# A nanobody against a bacterial protein-tyrosine-phosphatase

A tryptophan stands out at this site on the target, a bacterial protein-tyrosine-phosphatase, sitting in a loop just beyond three acidic residues. Nothing here rests on measurement: every structure and every effect is predicted.

Target sequence: MIKILFICHGNICRSPMAEFVFRQIAERAGLADQFDVASAATTDEEIWNGYGNPVYPPVERLLRAHGMDPSEKRAALLTAGDYDVYDYFIGMDNENLRDMKRIFHGDPLHKCSLLMDYTTNPRPVADPWYTRDFQRTWNDVQEGCRGLLDVLKSRKDGD

Starting nanobody: DVQLVESGGGLVQPGGSLRLSCAASGFILSLYQMGWFRQAPGKEREFIGAIFRISDSAFYAVSVKGRFTISRDNSKNTLYLQMNSLRPEDTAVYYCAAKEPRGSSGSRSKTYWGQGTLVTVSS

Predicted complex (target, then binder):
């Protein structure tokens, strides 16, 4: 069981999208039982005294249009203790990467990386909260999650 | 100086309606995430619902969905809670809350609270 935590700033747009997309890609590849997938935020901006906000409506609509139901997903805060629970922490941009390493006080086991680094065209996944282009973010997340699965399958086979 | 002042609480019969207001000062309401909470005697503070920054999209706790509606009037810098089909279990002190957008110094966003307004649902 490989444990993956997708990370973004607020956990209402990019990282929930990645969580659900990766889960679906793994299911369609017959690998659902090999991955435990979740997502979390580097800030509590979308979390009210422990009560997390739901997935942002444009992201919810995209997920539902592709057969996924995010209705139970709530924003969750990344903690230092998560470092010992998960195998991979996958951020969307360099801000996420810096914040993860601050929260963990380093990355001695090299668990932190960026989603699009698993593709042939490394780049940030832009925050659609600011760009307002949710389809572009969707396309990037699809590409990144496919690349991530391919890399993790290769590493598992080589072990 | 950030302040939130709730008003509109009172005594109402079961099945009735009540509209709460939350007047905000010291900040532009549409730039903050705004929400409503309630606390019944002897119980923990319960999330009721919130409205996203910038958009008018709102979301609600299961216990009030379909009966309560959150809206805002940016020209009055005021948040509203329209409560319909009220039940005795809705009796509580109702609090307005504002969550500061991205904090300048790390992971934490500050939450500002009003002092609350009492709603009593009783025959």
């Amino acid at each position: 069981m490989i444990k993956i935590l997708f990370i973004c700033h607020g956990n209402i747009c990019r990282s929930p999208m990645a969580e659900f997309v990766f889960r679906q890609i793994a299911e369609r590849a017959g690998l659902a039982d090999q991955f435990d997938v979740a997502s979390a935020a580097t800030t509590d901006e979308e979390i009210w005294n422990g009560y997390g906000n739901p997935v942002y409506p444009p992201v919810e609509r995209l997920l539902r249009a592709h057969g996924m139901d995010p209705s139970e997903k709530r924003a969750a805060l990344l903690t230092a203790g998560d470092y010992d629970v998960y195998d991979y922490f996958i951020g969307m941009d360099n801000e996420n990467l810096r914040d993860m390493k601050r929260i963990f006080h380093g990355d001695p086991l090299h668990k932190c990386s960026l989603l699009m680094d698993y593709t042939t065209n490394p780049r940030p996944v832009a925050d659609p909260w600011y760009t307002r282009d949710f389809q572009r973010t969707w396309n990037d997340v699809q590409e990144g999650c496919r690349g991530l699965l391919d890399v993790l399958k290769s590493r598992k086979d080589g072990d | 100086d950030v302040q939130l002042v709730e008003s509109g609480g009172g005594l109402v019969q079961p099945g009735g309606s009540l509209r709460l207001s939350c007047a905000a000062s010291g900040f532009i309401l549409s730039l903050y995430q705004m929400g409503w909470f309630r606390q019944a005697p002897g119980k923990e503070r319960e999330f009721i619902g919130a409205i996203f920054r910038i958009s008018d999209s709102a979301f609600y706790a299961v216990s009030v969905k379909g009966r309560f509606t959150i809206s805002r009037d940016n020209s009055k810098n005021t948040l509203y809670l329209q409560m319909n089909s009220l039940r005795p279990e809705d009796t509580a002190v109702y609090y307005c809350a504002a969550k500061e957008p991205r904090g300048s110094s790390g992971s934490r966003s500050k939450t500002y609270w009003g002092q609350g307004t009492l709603v009593t649902v009783s025959s």

Numbering runs sequentially along each chain and follows no antibody scheme. The tryptophan is target W48, and binder Q33, F37, A50 and K99 gather around it. The target's acidic D44, E45 and E46 precede it, and Y51, N53, P54, Y56 and P57 follow. Each mutant makes one change to the parent, meaning the best binder design so far.

## 1. F52->M

Is F52->M predicted to help, hurt or make no difference? It hurts. In CDR2, binder F52 rests against target I12, Y56 and P57, while methionine keeps only Y56. A slim, flexible chain probably covers this nonpolar patch less well than a ring.

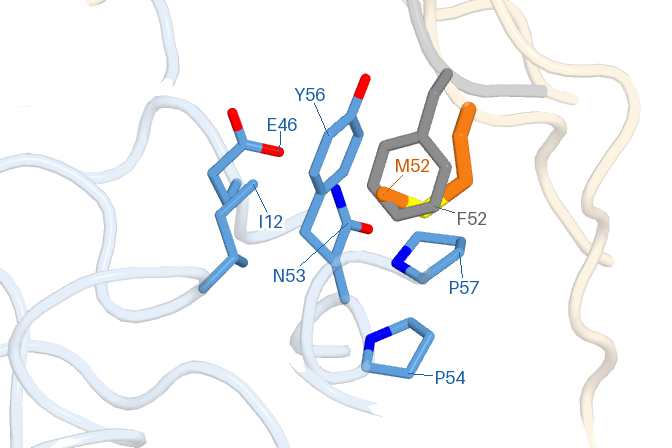
F52->M is shown near target I12, Y56 and P57, with the old side chain gray, the new one orange and target residues blue. Dashes in these pictures mark polar contacts in a single prediction; some don't hold up in repeat predictions, and the text doesn't count them.

## 2. F59->N

Where does F59->N land relative to the parent in the predictions? Far below it. Binder F59, also in CDR2, lies against target N53 and P54. With asparagine, the nanobody cannot be placed reliably, perhaps because a small polar amide cannot replace the ring's broad surface.

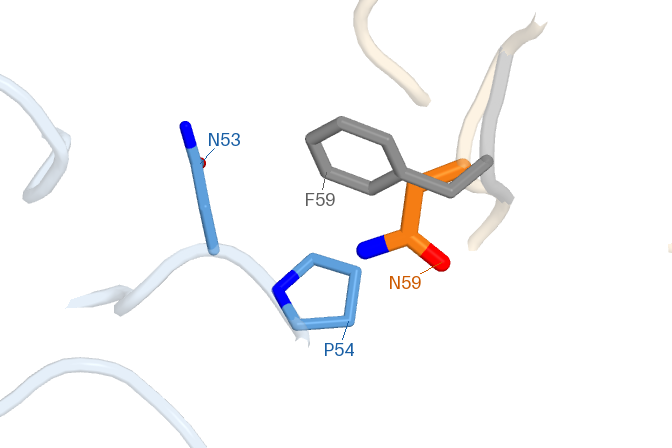
F59->N is shown beside target N53 and P54, with the mutant laid onto the parent's pose.

## 3. G106->E

Does G106->E leave predicted binding intact? Yes, essentially untouched. Glycine and glutamate alike only graze target T43 from CDR3, so the added bulk and charge seem to have little to act on. The parent keeps its glycine.

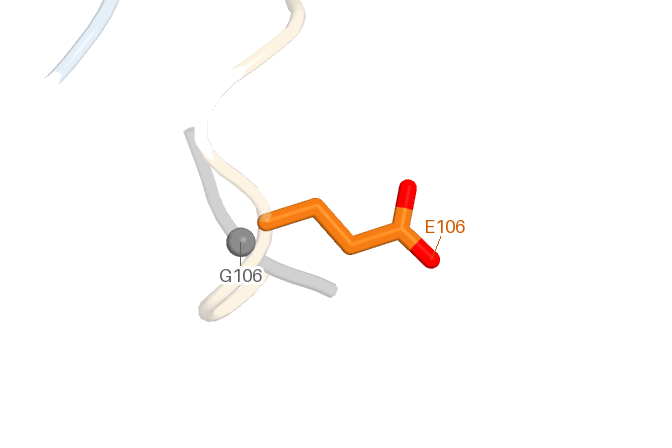
G106->E is shown with no target residue near enough to draw.

## 4. I54->R

If we introduce I54->R, does modelled binding go down? No, it holds steady. Binder I54 in CDR2 skims target W129 and R132. Arginine brings a like charge close to R132, while binder F52 gains contact with target P54. These effects may cancel, or both may be small. The change is not kept.

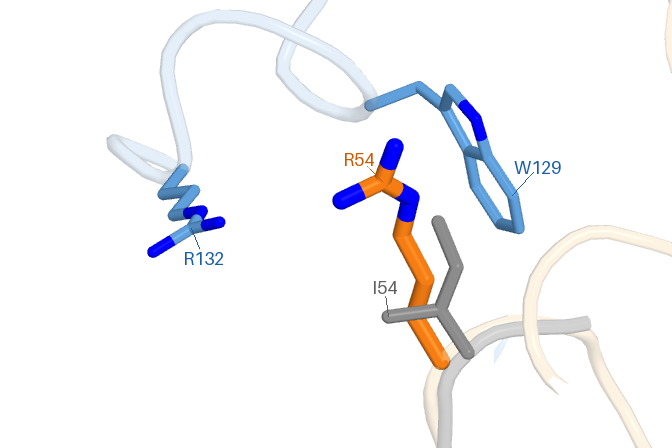
I54->R is shown beside target W129 and R132.

## 5. F59->T

How does F59->T rate in the predictions: helpful, harmful or neutral? Harmful. Threonine still meets target P54 but loses N53, and a new salt bridge from binder K99 to target D44 does not rescue the mutant. Threonine's methyl group may preserve some packing, which would explain a milder loss than with asparagine.

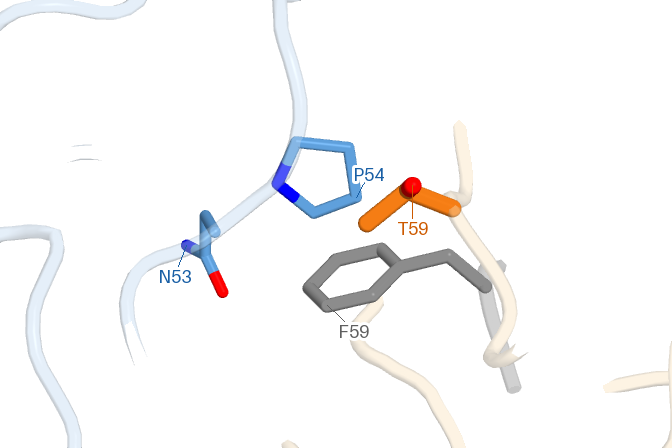
F59->T is shown with target N53 and P54.

## 6. S107->G

Where is S107->G predicted to stand against the parent? On par. Binder S107 in CDR3 lightly brushes target T43 and D44, whereas glycine forms a hydrogen bond with D44, backbone to backbone. That bond brings no evident advantage, and serine stays.

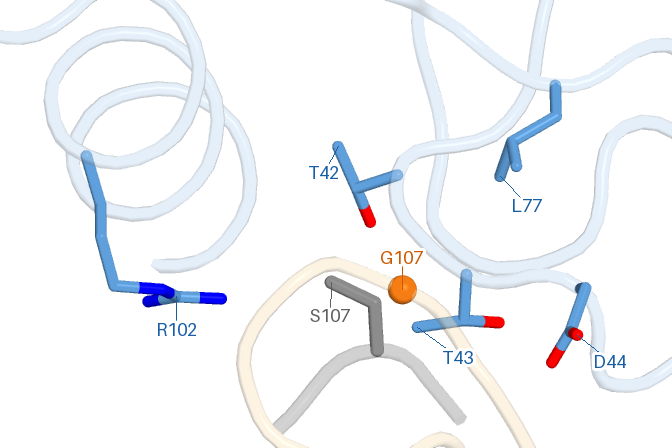
S107->G is shown near target T42, T43 and D44.

## 7. F52->S

Does computed binding survive F52->S intact? No, it is severely impaired. The parent's ring covers target I12, Y56 and P57, but the serine mutant has no trustworthy placement. Small, polar serine presumably offers this patch even less than methionine does.

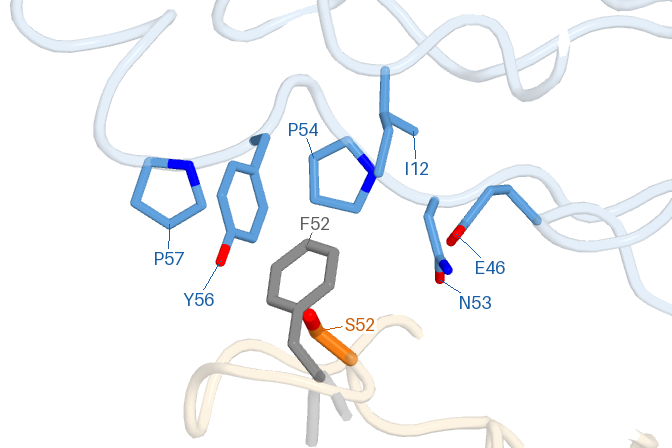
F52->S is shown with target I12, Y56 and P57.

## 8. F59->K

With F59->K, does predicted binding go down? Yes, it drops sharply. Phenylalanine sits against target N53 and P54, while lysine leaves the binding arrangement uncertain. A flexible, charged chain is probably a poor substitute for a flat ring against proline.

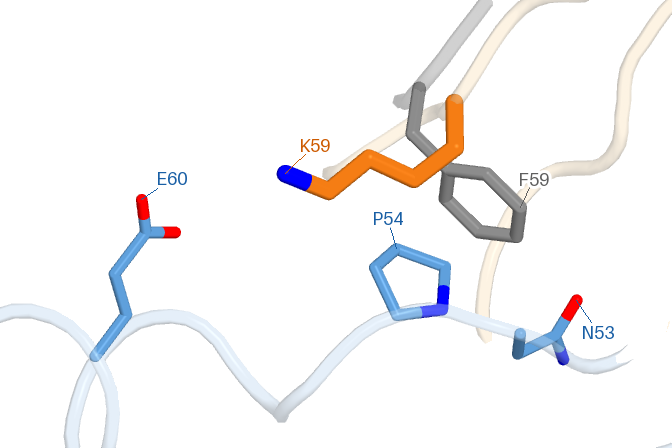
F59->K is shown near target N53, P54 and E60.

## 9. F52->W

Is F52->W expected to help, hurt or do neither? It helps. Tryptophan keeps the contacts with target I12, Y56 and P57 and extends to N53 and P54, although binder Q33 loses its hydrogen bond to target E46. Taken with methionine and serine, this suggests that the patch rewards a broad aromatic surface. This mutant becomes the parent.

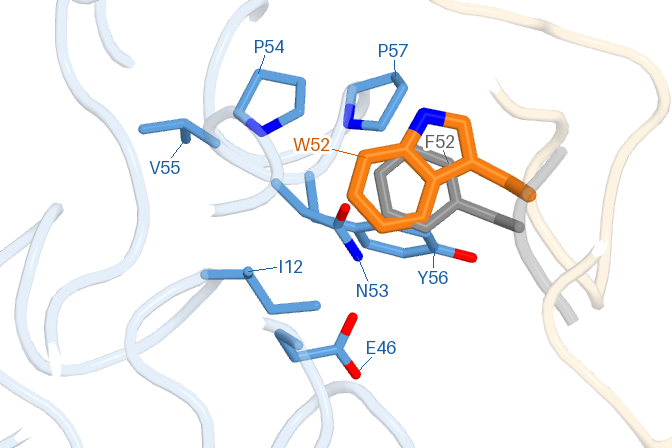
F52->W is shown among target I12, N53, P54, Y56 and P57.

## 10. A58->T

Where do the predictions put A58->T relative to the parent? Above it. Neither residue at this CDR2 position makes lasting contact with the target, so direct contacts do not explain the gain. Elsewhere, binder K99 gains a salt bridge to target D44, and binder R102 regains one to target E95 seen in the starting design. The effect may be indirect. T58 is carried forward with W52.

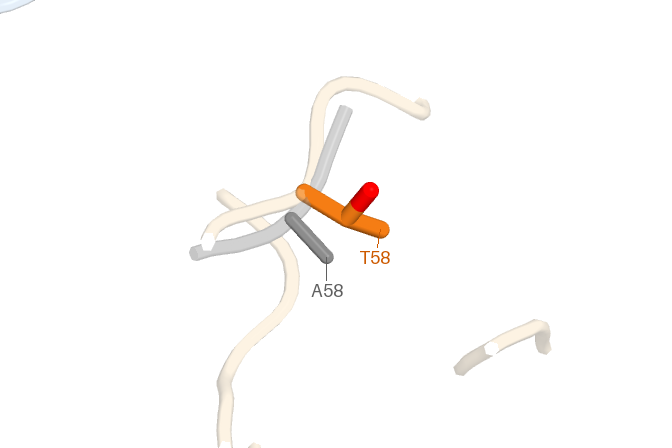
A58->T is shown with no target residue within drawing range.

## 11. R53->Q

Does R53->Q leave modelled binding intact? No, it weakens it. Binder R53 in CDR2 forms salt bridges with target E45 and E46 and leans on W129, while neutral glutamine merely grazes W129. Binder K99 also trades its bonds to target D44 for contacts with E45 and E46, and binder R102 swaps its backbone hydrogen bond to E45 for packing. Losing a positive charge beside the acidic loop is the likeliest cause.

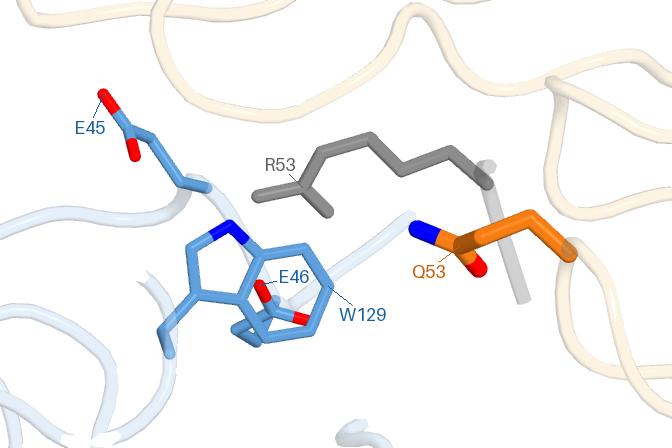
R53->Q is shown with target E45, E46 and W129.

## 12. R102->Q

If we introduce R102->Q, does computed binding fall? No, it stays level. Binder R102 in CDR3 touches target H9, pairs with E95 and hydrogen-bonds to E45 through its own backbone. Glutamine gives up only the E95 salt bridge and adds packing against E45, while binder R108 gains a bridge to target D44. The E95 pairing appears dispensable or replaceable. The parent is unchanged.

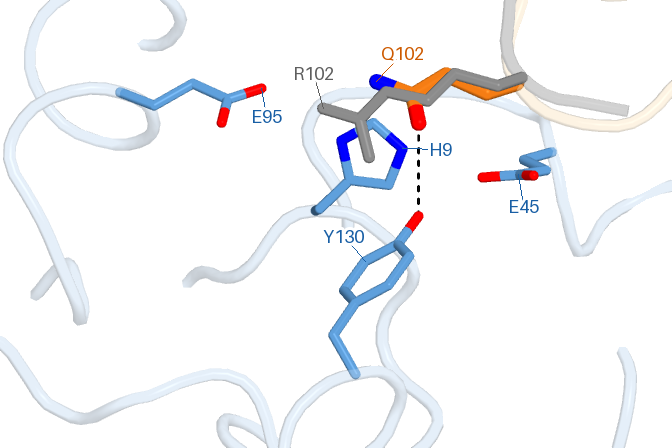
Binder R102->Q is shown near target H9, E45 and E95.

## 13. A98->M

Is the predicted effect of A98->M helpful, harmful or neutral? Harmful. Both residues at this CDR3 position make only glancing contact with target W48. In the mutant, binder K99 loses its salt bridge to target D44, and binder R102 its backbone hydrogen bond to target E45. The extra bulk may nudge CDR3 out of position.

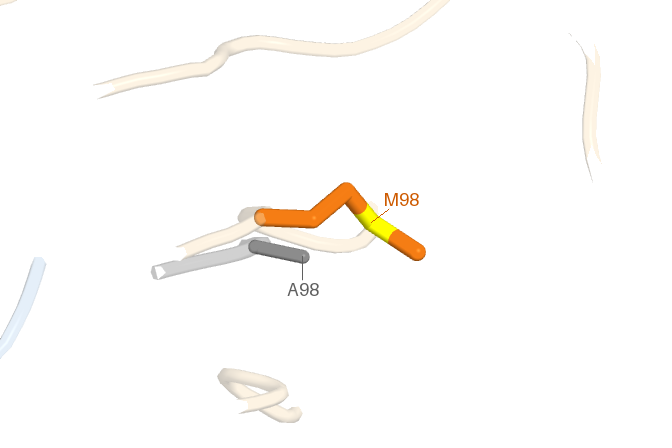
A98->M is shown without target residues, as none lies close enough to draw.

## 14. R102->S

Where is R102->S expected to land against the parent? About level. Serine loses arginine's packing on target H9 and its bonds to E45 and E95, leaving only faint contact with H9, T43 and E45. The contacts do not explain why this costs so little, but arginine again seems unnecessary. The change is not kept.

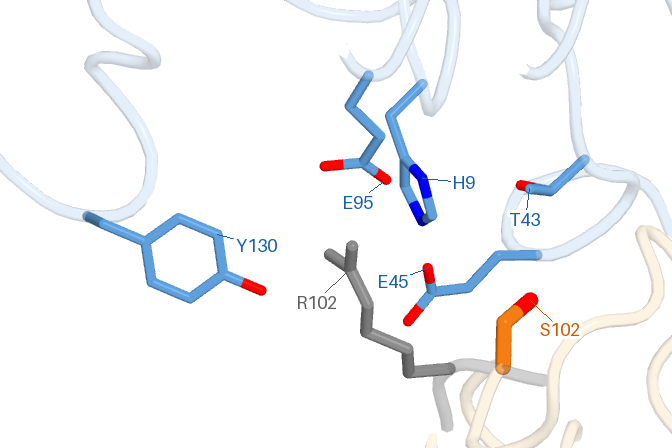
Binder R102->S is shown near target H9, T43, E45 and E95.

## 15. R102->L

Does R102->L leave predicted binding intact? Yes, and it improves it. Leucine gives up target H9 and E95, keeps the backbone hydrogen bond to E45, and settles against T43 and E45. Since glutamine and serine also remove the charge without benefit, the gain probably comes from nonpolar packing on the carbon portions of T43 and E45. The change is kept.

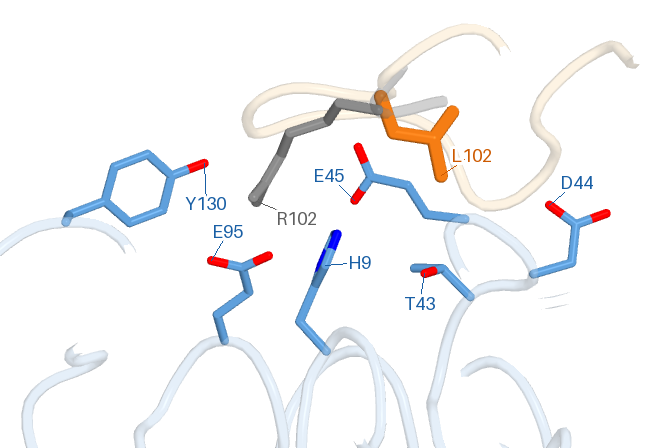
Binder R102->L is shown with target H9, T43, E45 and E95.

## The resulting design

The best design combines F52->W, A58->T and R102->L. It is predicted to be far better than the start, and its interface is modelled with confidence.

Final sequence: DVQLVESGGGLVQPGGSLRLSCAASGFILSLYQMGWFRQAPGKEREFIGAIWRISDSTFYAVSVKGRFTISRDNSKNTLYLQMNSLRPEDTAVYYCAAKEPLGSSGSRSKTYWGQGTLVTVSS

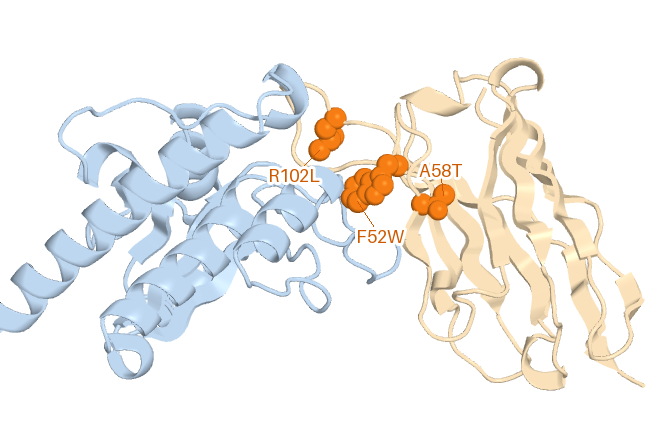
The whole final complex shows the target in pale blue, the binder in pale orange and the changed side chains as orange spheres.

## What this target wants from a binder

The predictions favor aromatic rings in CDR2: tryptophan at binder position 52, spanning target I12, N53, P54, Y56 and P57, and phenylalanine at 59, against target Y51, N53 and P54. Target W48 is enclosed by binder Q33, F37, F47, A50, A97 and K99, though no mutant tests these positions.

For the acidic loop, they favor arginine at binder position 53, pairing with target E45 and E46, while binder K99 engages target D44. At binder position 102, nonpolar leucine does better than the charged or polar residues tried, and threonine is preferred to alanine at 58, apparently indirectly. Positions 54, 106 and 107 each tolerate the one change tried, without gain.

The predictions argue against replacing the binder's rings at 52 and 59 with small, polar or flexible side chains, removing the charge at 53, or putting a bulky residue such as methionine at 98.